# A minibinder against a Eubacteriales antibiotic biosynthesis monooxygenase

The starting design is a 93-residue minibinder that lays its first helix across a largely helical face of its target, an antibiotic biosynthesis monooxygenase from Eubacteriales. All structures and binding outcomes here are computed predictions, not measurements.

Target sequence: MKAITFGILESKDGSEEALIKLIHEHMDAVKQQPGLKEGYVARAKGSPNKFLVASVWENEEAQQAAMVKLSGEPGAARNFLEMMQVLKGQPDFGNYLVESISKTPSE

Starting design: PLEDLSDEEAVGQLVYSVYTVYYNFGGTDPEEAKKRLESLLGNNPHLKEVFEYLKNNVSPETVDKFFDQFKEFMSPEIKELVDFVKEMIKQGQ

A model of the two together, with the target as the first chain:
């Protein structure tokens, strides 16, 4: 069963570019992890300081292993601390188990 | 001193580990989360090194100050796990 890690992050005013840089650095580490299927970083329409970050994992075990591994790396700690300095407030994070997938039919 | 981390970053590492345990291993059972966190800190070489460094090299007052920087980002469940880590550090001093 595929799994999704999802977050909504909002920067302090004037820190938008600092935050998206930190998000990309985080995703650079995430993309090295076994079992990642795809990752997304998106900016909210009409809100230049609000971002959606998502990663789709092959299964829950891959998602958990990746998160545990990253939590033990010094670079992830530095990235986490820097994010806390530029975030407006508590981000909205969650891990989700995929119940269904809808795909465009092949021609 | 730790090779790549300031004292503040070392505390940040432990806070990040708390968030990781909470969000990945069941944030509804605080006793199970504490067991998981204790295992992670004891078995991951870097996290163990960070934990021992803070216990042996940074005053309890300074450690508490750095943890307090994160308090406005902490839910009650996260605060409980952070307090658990703080007590583990204090017991070693």
């Amino acid at each position: 069963m595929k799994a999704i890690t999802f977050g909504i992050l909002e920067s302090k005013d004037g820190s938008e570019e600092a935050l998206i840089k930190l998000i990309h650095e985080h995703m650079d580490a995430v993309k090295q992890q076994p079992g990642l299927k795809e990752g997304y970083v998106a900016r909210a329409k009409g809100s230049p300081n609000k971002f959606l970050v998502a990663s789709v994992w092959e299964n829950e075990e891959a998602q958990q292993a990746a998160m545990v591994k990253l939590s033990g790396e010094p670079g992830a700690a530095r990235n986490f601390l820097e994010m806390m300095q530029v975030l407006k407030g508590q981000p909205d994070f969650g891990n989700y188990l995929v119940e269904s997938i809808s795909k465009t039919p092949s021609e | 001193p730790l090779e790549d981390l300031s004292d503040e970053e070392a505390v940040g590492q432990l806070v990040y580990s708390v968030y990781t345990v909470y969000y990945n291993f069941g944030g509804t059972d605080p006793e199970e989360a504490k067991k998981r966190l204790e295992s992670l800190l004891g078995n991951n070489p870097h996290l163990k090194e960070v934990f021992e460094y803070l216990k042996n090299n940074v005053s309890p007052e300074t450690v508490d100050k750095f943890f307090d920087q994160f308090k406005e980002f902490m839910s009650p469940e996260i605060k409980e796990l952070v307090d658990f880590v703080k007590e583990m550090i204090k017991q070693g001093q």

Along that helix, Glu9 forms a salt bridge with target Arg78, Gln13 hydrogen-bonds to the target backbone, and Val15, Tyr16 and Tyr19 gather around target Phe80. The binder's third helix meets target Gly72 and Pro74, and its fourth covers target Met84. Each variant changes binder residues in the baseline, the best design so far.

## Alanine in place of Glu9, tyrosine in place of Phe73

With these changes, predicted binding is compromised. Ala9 gives up the salt bridge to target Arg78, while Tyr73 keeps target Met84 but leaves Gly89 and Gln90. Either loss could be responsible.

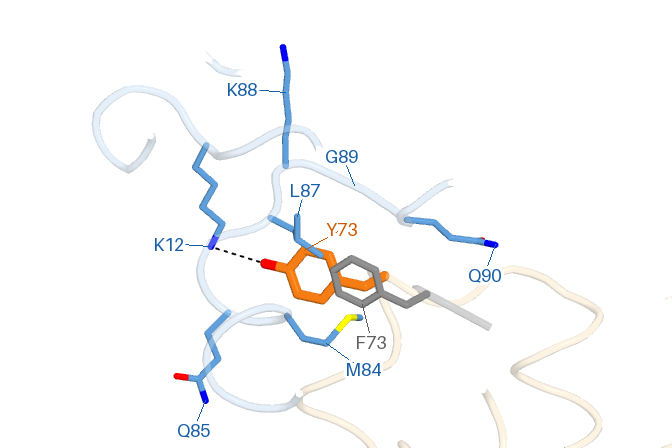
Tyrosine (orange) in place of Phe73 (gray), with target residues including Met84, Gly89 and Gln90 (blue). Throughout, dashed lines are the polar contacts of just the one model drawn; some don't hold up in repeat predictions, and the text doesn't count them.

## Leucine in place of Glu8

The computed verdict on this change is neutral. Leucine rests against target Leu81, which glutamate only grazes, but the added hydrophobic contact brings no evident benefit. The starting design remains the baseline.

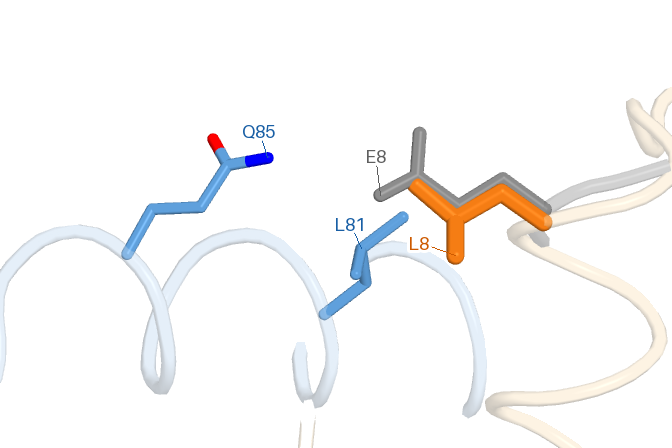
Leucine in place of Glu8, with target Leu81 and Gln85.

## Aspartate in place of Gly26, histidine in place of Phe73

Given both changes, affinity is expected to increase. Histidine sits against target Met84 and Leu87 and hydrogen-bonds to the backbone of Met84 and Gly89, which phenylalanine's ring cannot do. Position 26 has no stable target contact before or after, making histidine the likelier cause, though neither change is isolated. Both enter the baseline.

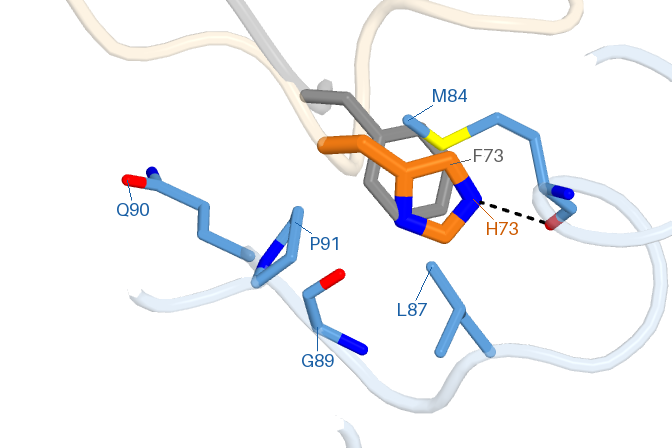
Histidine in place of Phe73, with target Met84, Leu87 and Gly89.

## Glutamate in place of Asp4, glutamine in place of His73

This variant's predicted affinity appears lower than the baseline's. Position 4 keeps its backbone hydrogen bond to target Arg78. Glutamine retains target Met84 but loses Gly89 and Leu87, suggesting that histidine's ring spans this site better.

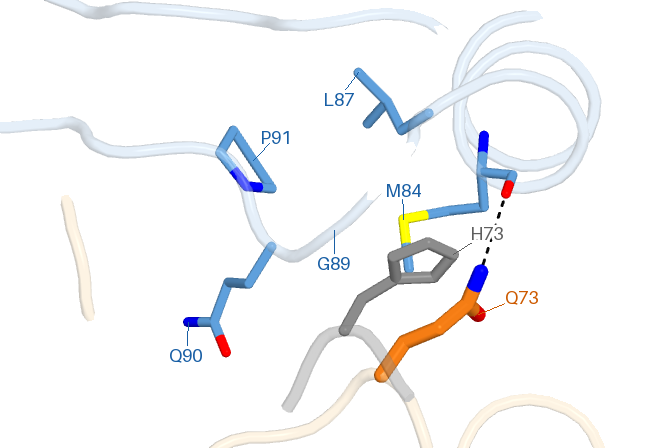
Glutamine in place of His73, with target Met84, Leu87 and Gly89.

## Leucine in place of Glu8, histidine in place of Gln13

The modelled interface is likely worse than the baseline's. Gln13 hydrogen-bonds to the backbone of target Ser71 and Glu73, whereas histidine bonds only to Ser71. Leu8 also loosens contact with target Leu81, but its earlier neutrality points toward position 13.

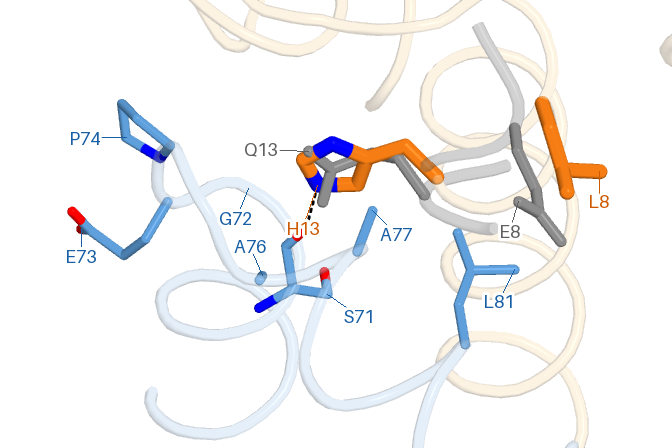
Leucine and histidine in place of Glu8 and Gln13, with target Ser71, Glu73 and Leu81.

## Glutamine in place of Glu9, isoleucine in place of Leu47

Owing to this pair, the predicted interaction is severely undermined. Gln9 still lies against target Arg78 and Leu81 but cannot form the salt bridge, while Ile47 preserves contact with target Gly72. The missing charge is a plausible cause, though untested alone.

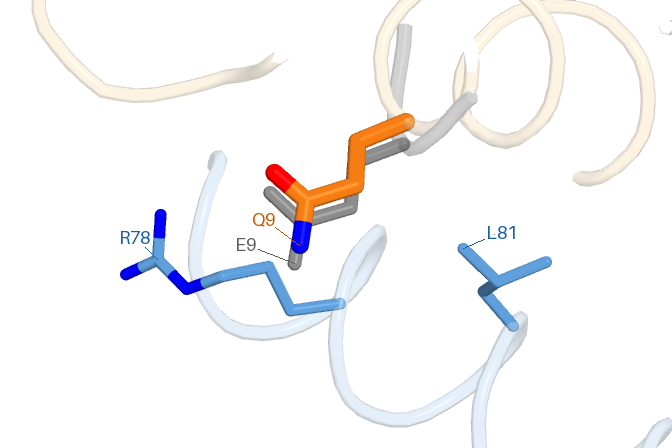
Glutamine in place of Glu9, with target Arg78 and Leu81.

## Tryptophan in place of Leu5

If tryptophan is introduced, binding is expected to suffer greatly. Leucine touches target Pro74 and Arg78, and tryptophan only Pro74. Contacts also shift along the binder's first helix, suggesting that the bulky ring disturbs its seating.

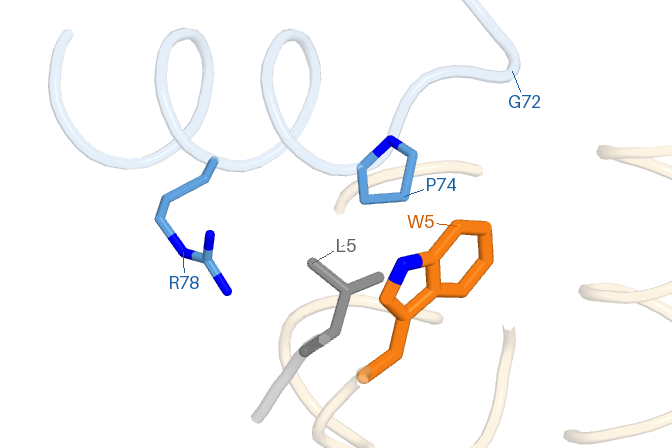
Tryptophan in place of Leu5, with target Pro74 and Arg78.

## Phenylalanine in place of His46

The computed verdict is a large loss. Phenylalanine keeps target Pro74 and adds Glu73, but binder Leu5, Glu8 and Glu9 each lose packing. The larger, nonpolar ring may fit at their expense.

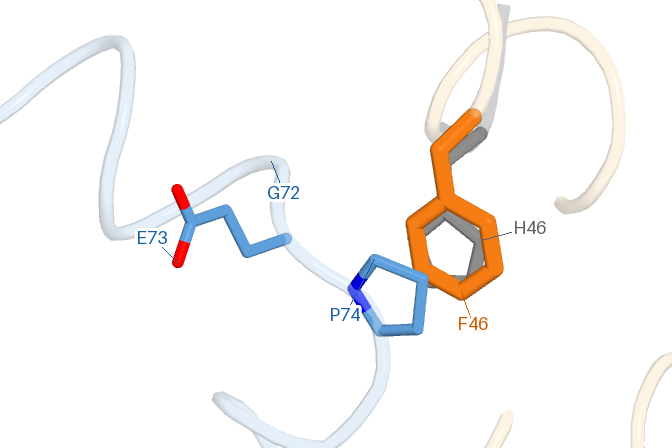
Phenylalanine in place of His46, with target Glu73 and Pro74.

## Alanine in place of Gly12

With alanine here, affinity is predicted to rise. Glycine only brushes target Phe80, whereas the new methyl group meets target Leu81. Filling a small gap and stabilizing the helix may outweigh the contacts lost elsewhere. Ala12 joins Asp26 and His73 in the baseline.

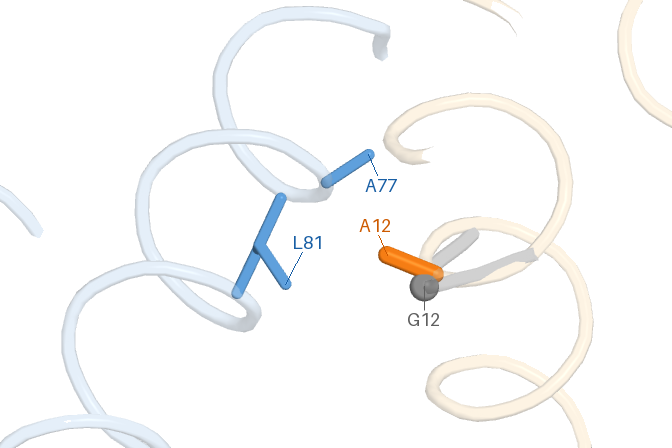
Alanine in place of Gly12, with target Ala77 and Leu81.

## Asparagine in place of Ser75

Modelled affinity seems about the same as the baseline's. Both polar residues merely skim target Gln90, so this loop position probably contributes little.

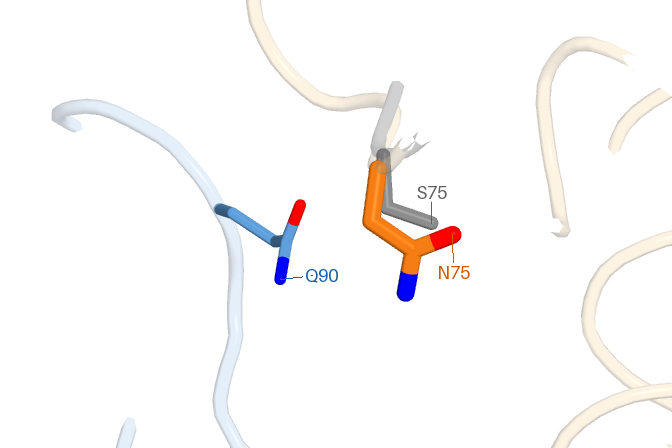
Asparagine in place of Ser75, with target Gln90.

## Threonine in place of Asn24

The computed interface is likely on a par with the baseline's. Threonine loses the hydrogen bonds to target Gln63, Gln64 and Asn95 but nestles against Gln64 and Met67. Gains elsewhere, including binder Tyr19 meeting target Phe93, may compensate.

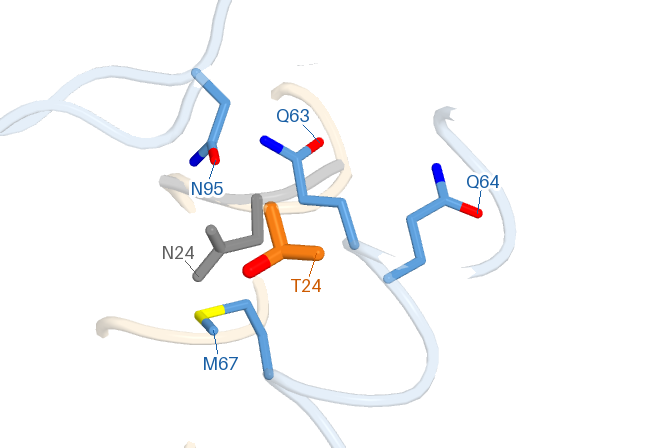
Threonine in place of Asn24, with target Gln63, Gln64, Met67 and Asn95.

## Tryptophan in place of Leu5, with Ala12 present

This change weakens the predicted interaction. Leucine's contact with target Pro74 disappears, tryptophan finds no lasting partner, and binder Gln13 loses its bond to target Glu73. Excess bulk again seems the likely reason.

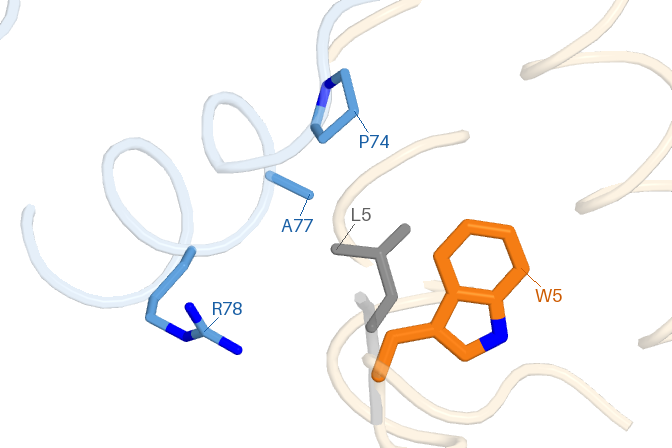
Tryptophan in place of Leu5, with target Pro74, Ala77 and Arg78.

## Phenylalanine in place of His46, with Ala12 present

If phenylalanine is placed here, predicted binding is compromised. Histidine lies against target Gly72 and Pro74, while phenylalanine retains only Pro74. The smaller, polar ring apparently suits this bend better.

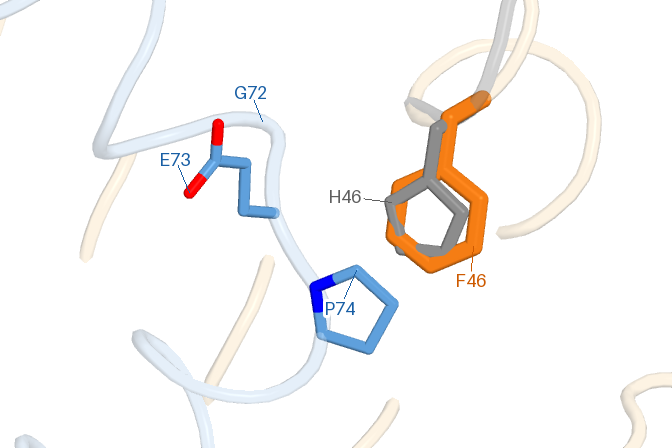
Phenylalanine in place of His46, with target Gly72 and Pro74.

## Lysine in place of Asn24

The predicted result is a loss. Lysine touches target Gln64 and Val68 but gives up Met67 and asparagine's hydrogen bonds. Since threonine sheds those bonds harmlessly, length, charge or lost packing is the likelier explanation.

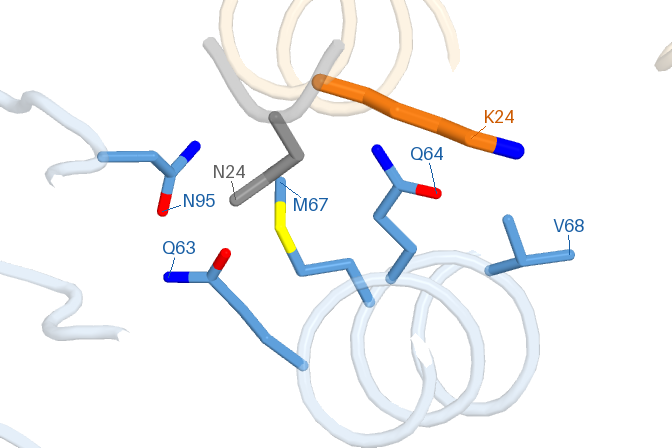
Lysine in place of Asn24, with target Gln64, Met67 and Val68.

## Glutamine in place of Asp4

After this change, affinity is expected to stay about level. The backbone hydrogen bond to target Arg78 persists, and contact with target Pro74 is added. The negative charge here seems dispensable.

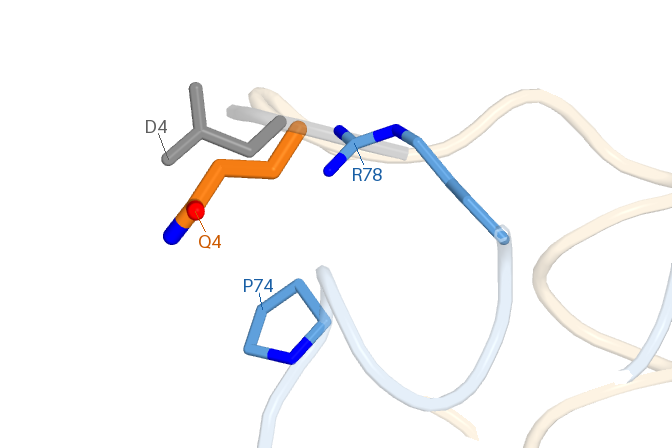
Glutamine in place of Asp4, with target Pro74 and Arg78.

## Valine in place of Thr20, phenylalanine in place of His46

The modelled interface probably falls short of the baseline's. Valine keeps target Met67 and Ser71 and adds Val68, while phenylalanine keeps target Gly72 and Pro74. These contacts do not explain the decline, although phenylalanine is also unfavorable alone.

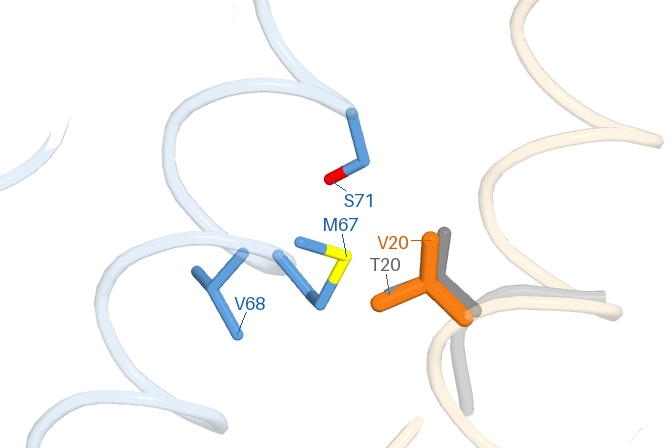
Valine in place of Thr20, with target Met67, Val68 and Ser71.

## Serine in place of Asn24

Serine leaves the predicted interaction essentially undisturbed. It keeps the backbone hydrogen bond to target Gln64 and the contact with Met67, but loses the bonds to Gln63 and Asn95. As with threonine, a compact polar residue seems sufficient.

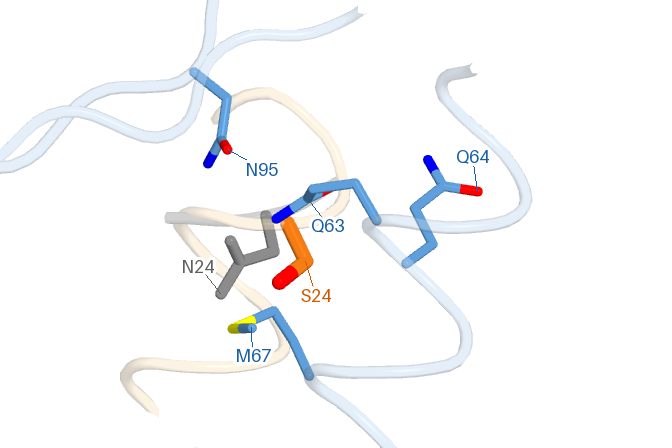
Serine in place of Asn24, with target Gln63, Gln64, Met67 and Asn95.

## Aspartate in place of Thr20

With aspartate here, binding is expected to weaken. It keeps threonine's packing and adds a hydrogen bond to target Ser71, but binder Asn24 and Phe25 lose contacts with target Gln64. A charge beside target Met67 may be costly to bury.

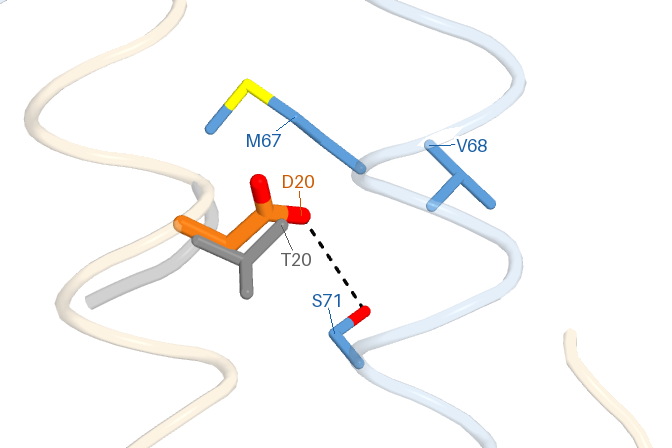
Aspartate in place of Thr20, with target Met67, Val68 and Ser71.

## Isoleucine in place of Phe70

The computed verdict is a loss. Phenylalanine spans target Phe80, Leu81 and Met84, whereas isoleucine reaches only Leu81. Binder His73 also loses its hold on target Met84, suggesting that the broad ring supports neighboring contacts.

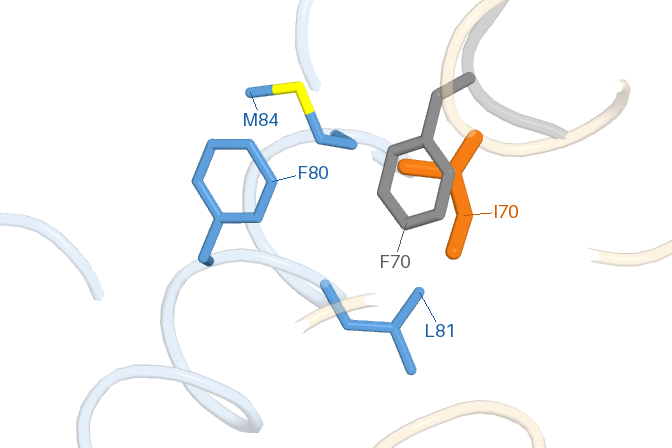
Isoleucine in place of Phe70, with target Phe80, Leu81 and Met84.

## The resulting design and the target's preferences

The best design carries alanine in place of Gly12, aspartate in place of Gly26 and histidine in place of Phe73. It is predicted to bind far better than the starting design, with a confidently modelled interface.

Final design: PLEDLSDEEAVAQLVYSVYTVYYNFDGTDPEEAKKRLESLLGNNPHLKEVFEYLKNNVSPETVDKFFDQFKEHMSPEIKELVDFVKEMIKQGQ

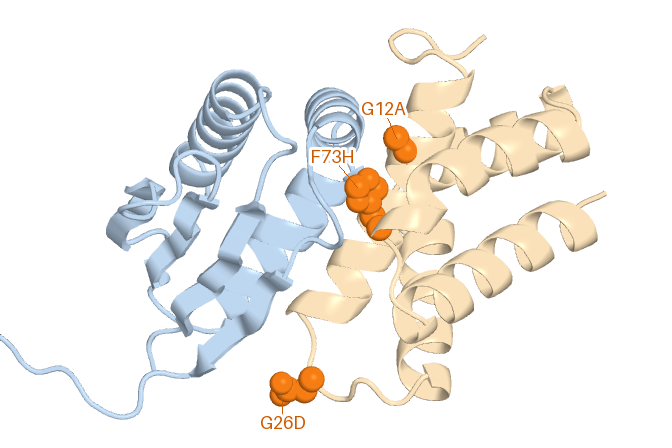
The final complex, with the target pale blue, the binder pale orange and the changed side chains as orange spheres.

The predictions favor a hydrophobic center over target Phe80, Leu81 and Met84. Binder Phe70 supplies a broad ring and Ala12 a small methyl group, alongside the untested Val15, Tyr16 and Tyr19. Around this center, they favor well-placed polar groups: a negative charge at position 9 for target Arg78, and glutamine at 13 and histidine at 73 for the target backbone. These polar preferences are inferred from paired changes.

Near target Pro74, the predictions favor keeping binder Leu5 and His46. Position 24 accepts asparagine, serine or threonine, and positions 4, 8 and 75 tolerate the single changes tried. The choices to avoid, by the same predictions, are tryptophan at 5, phenylalanine at 46, isoleucine at 70, and aspartate at 20 or lysine at 24 near target Met67.